The target is a bacterial ribosome hibernation promoting factor: MVQSRVVNLNITFRNTESTEAIKTYAQEKISNCLKKYIHHDVEVYLVLLIEKNRHIADISFHVDGADFTCKEESENLYASIDKLVSALGNQMRKHKEKLTSHHAQR

The starting binder is a nanobody, numbered sequentially along its chain: QVQLVESGGGVVQAGGSLRLSCAASGSISRFYAMAWYRQAPGNVRRLVAAIRLVDGKPNYEDSVRGRFTISRDNAENTVSLQMNSLKPEDTAIYYCNVLYHNPDDNPFKLSWGQGTQVTVSS

Nothing here was measured in a lab; every structure and outcome is a computer prediction.

Does the L110I variant enhance binding to the target? No, predicted binding falls, so the starting design remains the running best. Leu110, in the binder's CDR3 loop, rests against the target's Tyr45, Phe61 and Asp67, while isoleucine keeps only Asp67. Branching closer to the backbone probably makes it a poorer fit for the two aromatic rings.

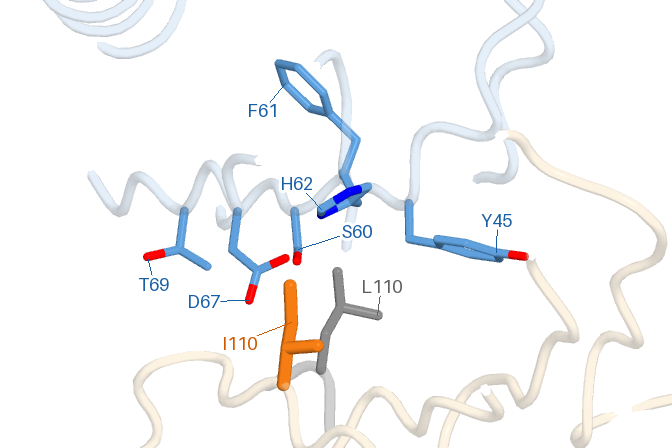
L110I near target Tyr45, Phe61 and Asp67, with the old side chain gray, the new one orange and target residues blue. Only one of the repeated predictions is pictured each time, with dashes for its possible hydrogen bonds; the text counts only contacts that most of the models share.

Would the variant combining Y32A, A35I, N59R and L110H hurt the binder's grip? Yes, it should weaken it. Binder Arg59, in CDR2, trades a hydrogen bond with target Glu43 for a salt bridge, but approaches the target's likewise positive Arg5. Binder His110 hydrogen-bonds to target Ser60 yet loses Tyr45 and Phe61. In CDR1, Ile35 sits more firmly against target Tyr45, and Ala32 makes no lasting contact. No single mutation can be blamed.

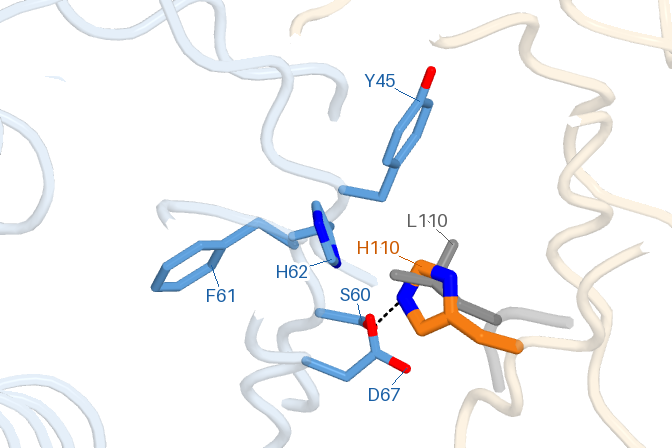
L110H beside target Tyr45, Ser60 and Phe61.

Can you tell whether F108A improves or worsens binding? It is predicted to worsen it greatly, leaving no reliable binding arrangement. Phe108 in CDR3 lies against target Arg14 and Val47, and its backbone hydrogen-bonds to Ser60. Alanine is presumably too small to cover that surface.

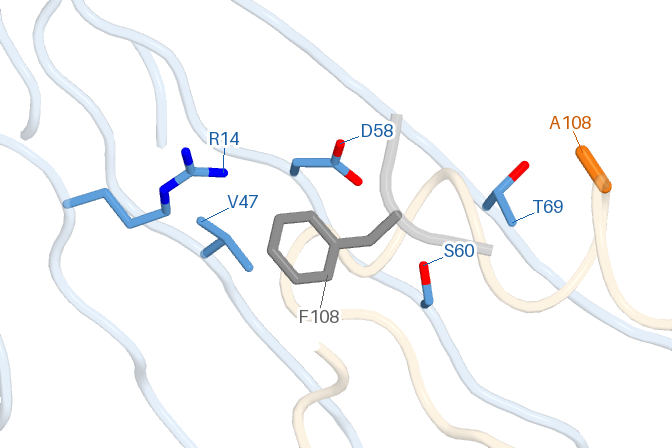
F108A overlaid on the running best's pose, near target Arg14, Val47 and Ser60.

Is the A50W variant worse at binding than the running best? Yes, it is predicted to be far worse, with no dependable placement on the target. Ala50 in CDR2 sits against target Glu43, where there is probably no room for tryptophan.

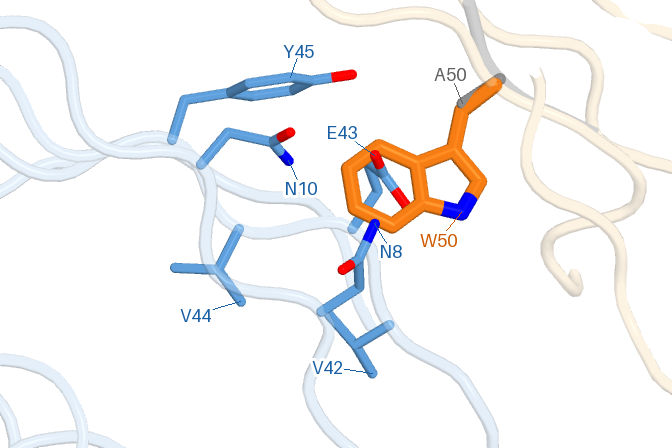
A50W overlaid on the running best's pose, near target Glu43 and Tyr45.

Is binding increased, decreased or unchanged by A50I, R52H, H101Y and D105E together? Sharply decreased, in the prediction, and the complex becomes uncertain. Three of the replaced residues touch the target: Ala50 at Glu43, Arg52 at Asn10, and His101 through a hydrogen bond to Arg14. Crowding at binder position 50 is plausible, though not isolated here.

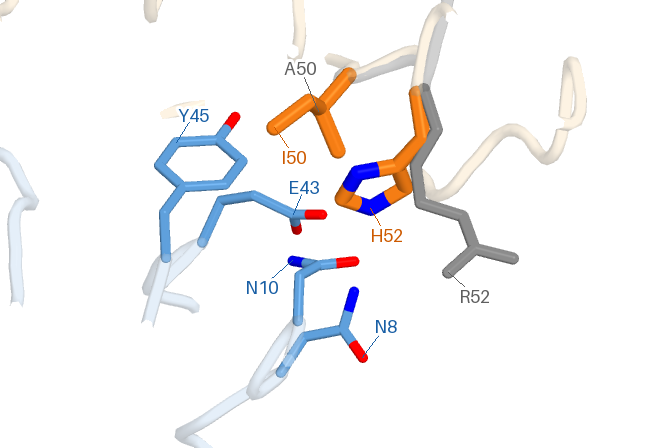
A50I and R52H overlaid on the running best's pose, near target Asn10 and Glu43.

Does the L110T variant enhance binding? No, predicted binding drops steeply, and no clear arrangement emerges. Threonine is shorter and more polar than leucine, so it may give up the nonpolar contact with target Tyr45 and Phe61 with nothing to compensate in this sequence.

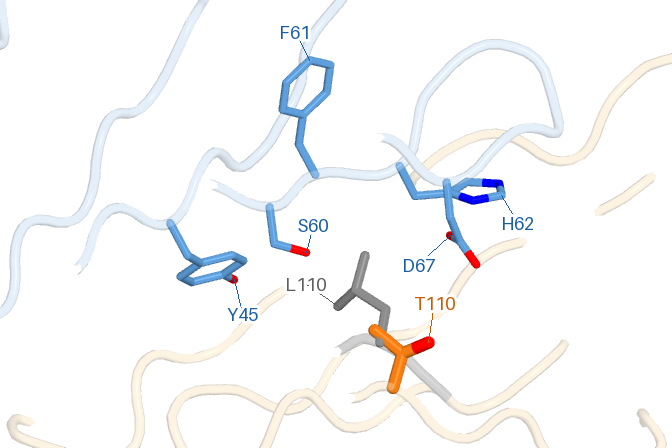
L110T near target Tyr45, Phe61 and Asp67.

Would Y32L, A35K, L99S and D105F together hurt the grip? Yes, they are expected to weaken it badly, leaving the binder's position in doubt. Binder Leu99 leans on target Tyr45 and Ala35 grazes it, while Tyr32 and Asp105 have no consistent contact. Serine and lysine may make poor neighbors for that ring, but the four effects cannot be separated.

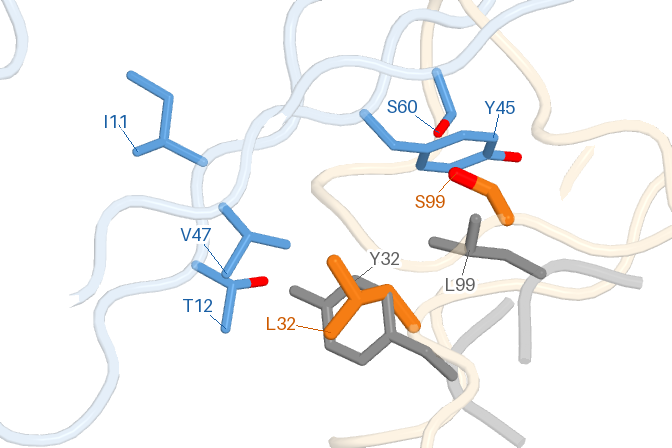
Y32L and L99S overlaid on the running best's pose, near target Thr12, Tyr45 and Val47.

Can you tell whether Y32D, A50Y, R52P and L110M together improve or worsen binding? They worsen predicted binding severely, and no trustworthy complex forms. The variant adds charge to CDR1, puts bulk against target Glu43, and replaces the residues touching target Asn10 and Phe61. Any of these could contribute.

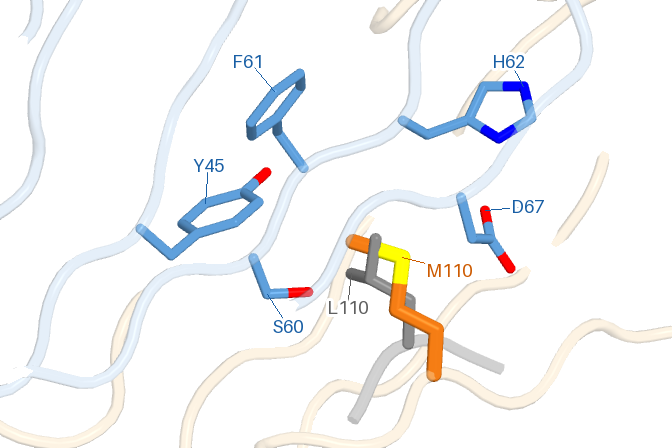
L110M near target Tyr45, Phe61 and Asp67.

Is the variant with F31I, V54E, H101Y and L110T worse than the running best? No, it is predicted to be about equivalent, and the running best stays. Binder Tyr101 gives up the hydrogen bond to target Arg14 but reaches Val47 and hydrogen-bonds to Asp58. Binder Thr110 hydrogen-bonds to target Asp67, and Tyr32 now meets Tyr45 and Val47. Binder Glu54 only brushes target Thr12, and Ile31 stays clear. Since L110T alone is so damaging, its companions evidently compensate, perhaps through the larger ring at 101.

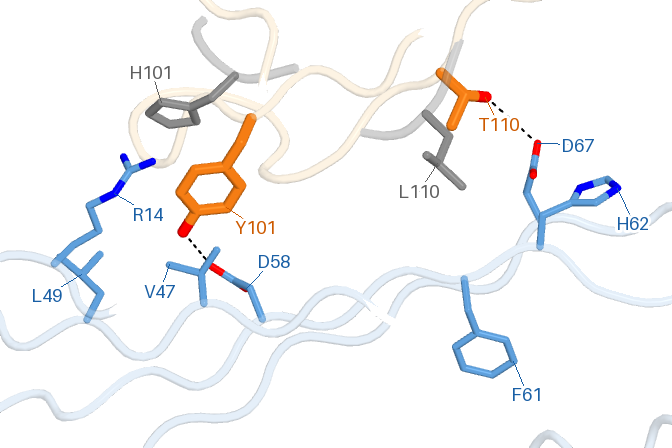
L110T and H101Y with target Val47, Asp58 and Asp67.

Is binding increased, decreased or unchanged by Y32L? Essentially unchanged, as modelled, so the mutation is not kept. Binder Tyr32 has no persistent contact, and leucine only skims target Thr12, Arg14 and Val47, apparently too lightly to matter.

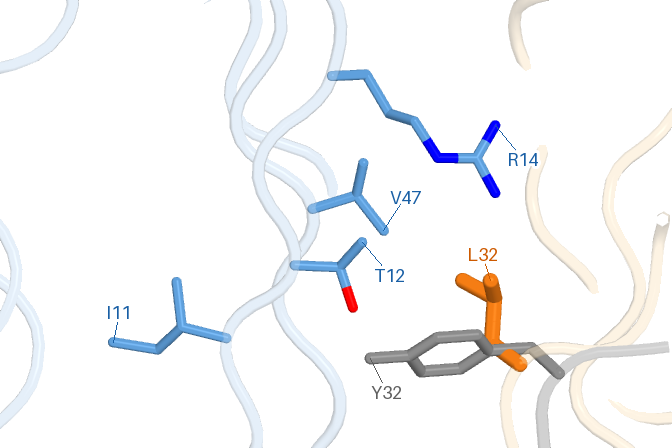
Y32L near target Thr12, Arg14 and Val47.

Does combining A50L, P107V, F108A and L110H enhance binding? No, predicted binding falls heavily, with no convincing fit. F108A, which removes the ring lying on target Arg14 and Val47, does as much alone. The mutations facing target Glu43, Asp58 and Phe61 fail to rescue it.

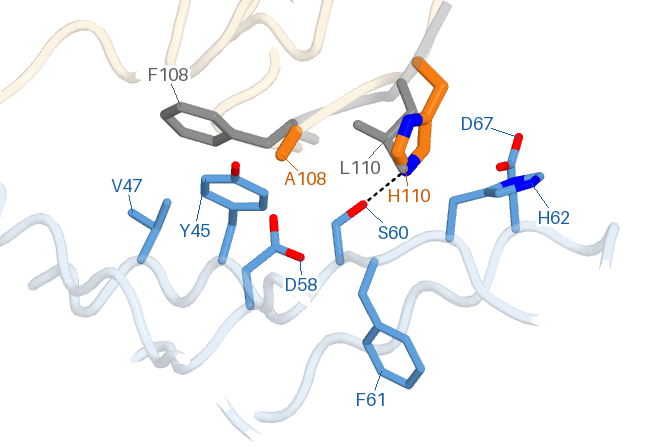
L110H and F108A near target Tyr45, Val47 and Phe61.

Would the F108W variant hurt the grip? Yes, it should weaken it greatly, and the binder cannot be placed reliably. Tryptophan remains aromatic, but its double ring is probably too large for phenylalanine's spot by target Arg14 and Val47.

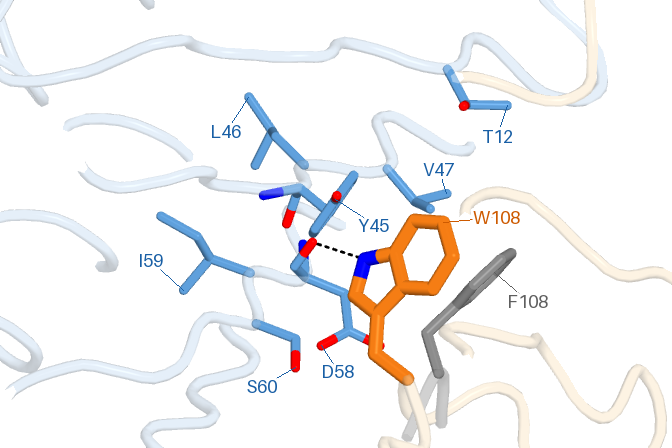
F108W near target Tyr45, Val47 and Ser60.

Can you tell whether F108Q improves or worsens binding? It is predicted to worsen it markedly, again without a well-defined complex. Glutamine has moderate size, but its polar amide likely suits the greasy side chain of target Val47 poorly.

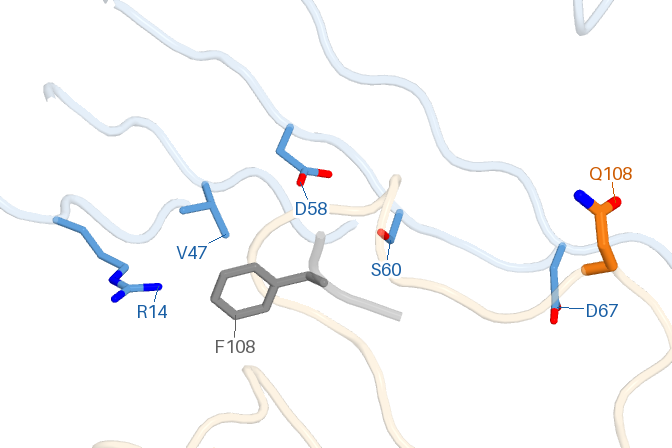
F108Q overlaid on the running best's pose, near target Arg14 and Val47.

Is the Y32D variant worse than the running best? Yes, far worse in the prediction, with no settled arrangement. Binder Tyr32 has no regular partner to lose, so the contacts do not explain this. Since leucine is tolerated, the cost may lie in placing a charge near a partly nonpolar surface.

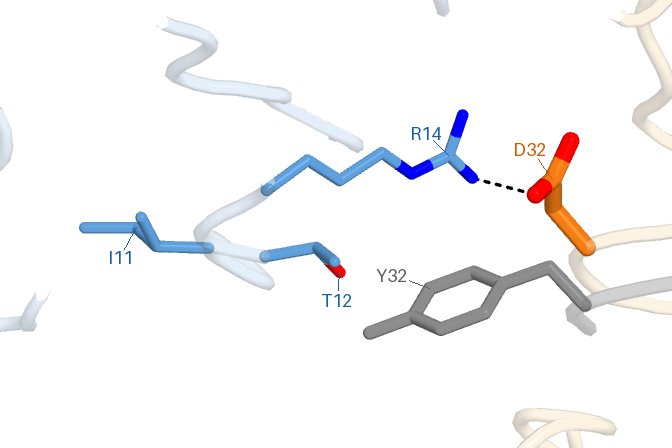
Y32D near target Ile11, Thr12 and Arg14.

Is binding increased, decreased or unchanged by F108L? Predicted binding is increased, and this variant becomes the running best. Binder Leu108 leaves target Arg14, keeps Val47 and nestles against Asp58, Ile59 and Ser60. Its backbone hydrogen-bonds to target Asp58 and Thr69 instead of Ser60, while binder Tyr32 gains a hydrogen bond to Arg14. Given the results for alanine, tryptophan and glutamine, the site seems to prefer a medium-sized hydrophobic side chain that lets the loop lie close.

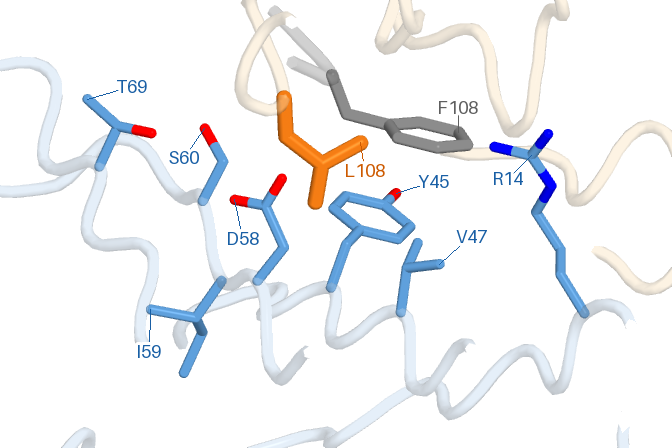
F108L with target Val47, Asp58, Ile59 and Ser60.

Does adding Y32L, L99P, P103L and P107R enhance binding? Yes, predicted binding rises, and all four are carried forward. Binder Arg107 keeps proline's contact with target Lys71 and adds a salt bridge to Asp58, a natural partner for a positive charge. Binder Leu32 exchanges target Arg14 and Val47 for Tyr45, retaining Thr12. Binder Pro99 stays against Tyr45, and Leu103 makes no lasting contact. The salt bridge is an appealing explanation, but the credit belongs to the group.

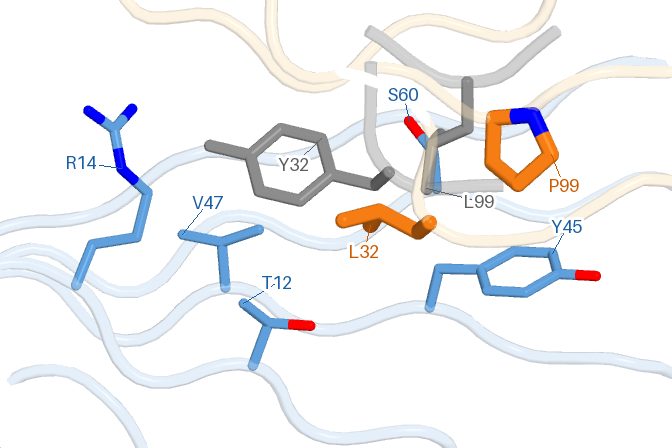
Y32L and L99P near target Thr12, Arg14 and Tyr45.

Would L32R, R107T, K109M and L110F together hurt the grip? Yes, they are expected to weaken it substantially. Binder Thr107 cannot keep the salt bridge to target Asp58, Arg32 loses Tyr45, and Met109 drops lysine's faint touch on Ser60. Binder Phe110 gains target Tyr45 but loses His62, and the unmutated Leu108 slips off Asp58 and Ile59. The loop appears to loosen, though no one mutation is shown to be responsible.

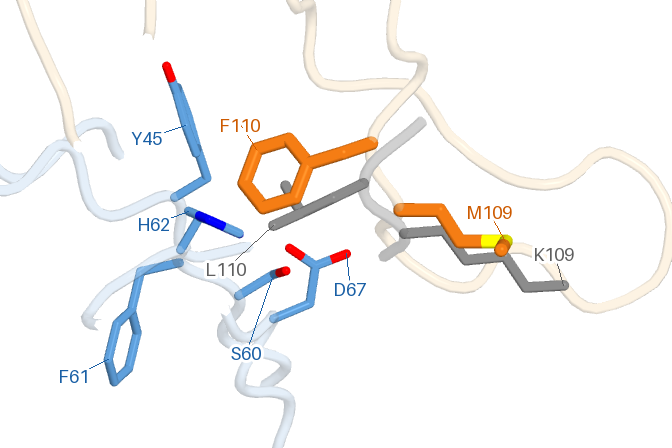
L110F and K109M near target Tyr45, Ser60 and His62.

Can you tell whether H101W improves or worsens binding? It improves predicted binding, giving a new running best. Binder His101 offers a hydrogen bond to target Arg14, whereas tryptophan spreads across Arg14, Val47 and Leu49. Covering this largely nonpolar patch probably outweighs that bond and the backbone hydrogen bond lost between binder Asn106 and target Lys71.

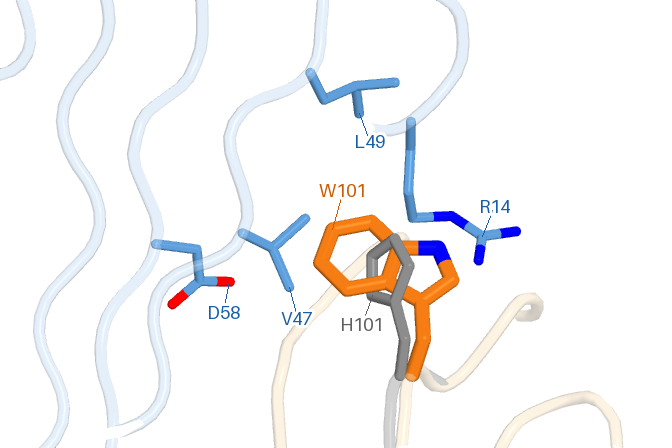
H101W with target Arg14, Val47 and Leu49.

Is the L108F variant worse than the running best? Yes, it is predicted to be far worse, and leucine stays. The restored ring touches target Tyr45, Leu46, Val47 and Ser60, but loses the close fit against Asp58 and Ile59 and the backbone hydrogen bond to Ser60. This supports the inference that leucine lets CDR3 seat more snugly.

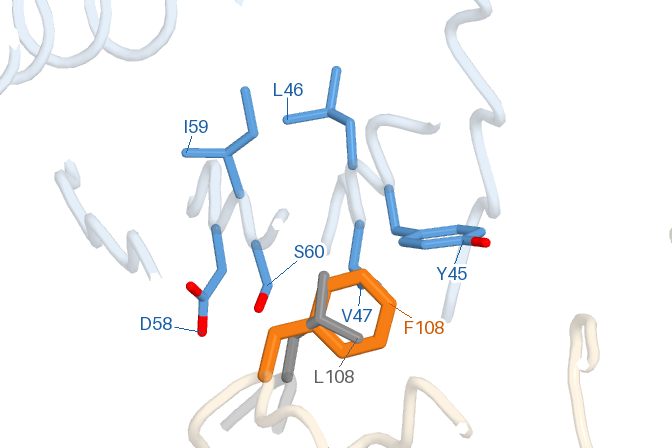
L108F near target Tyr45, Val47, Asp58 and Ser60.

The best design overall carries Y32L, L99P, H101W, P103L, P107R and F108L, and is predicted to bind far better than the start: QVQLVESGGGVVQAGGSLRLSCAASGSISRFLAMAWYRQAPGNVRRLVAAIRLVDGKPNYEDSVRGRFTISRDNAENTVSLQMNSLKPEDTAIYYCNVPYWNLDDNRLKLSWGQGTQVTVSS

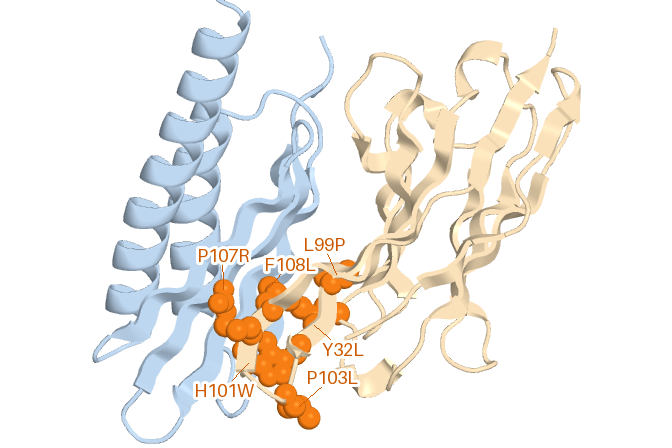
The final complex, with the target pale blue, the binder pale orange and the mutated side chains as orange spheres.

The predictions favor a binder that covers the target's strands around Tyr45, Val47 and Leu49 with well-fitted hydrophobic side chains. CDR3 does much of this through a broad aromatic at 101, leucine at 108 with its backbone bonded to target Asp58 and Ser60, and leucine at 110 against Phe61. Binder Leu32, Ala33 and Pro99 surround target Tyr45, and Arg107 pairs with Asp58, although its separate value is untested.

The favored design also retains the framework contacts of Tyr37 and Trp112 with target His62, the salt bridge from binder Arg46 to target Asp64, and a small Ala50 facing target Glu43. The predictions argue against bulk at binder position 50, aspartate at 32, a tiny, polar or aromatic side chain at 108, and isoleucine or threonine as a lone change at 110.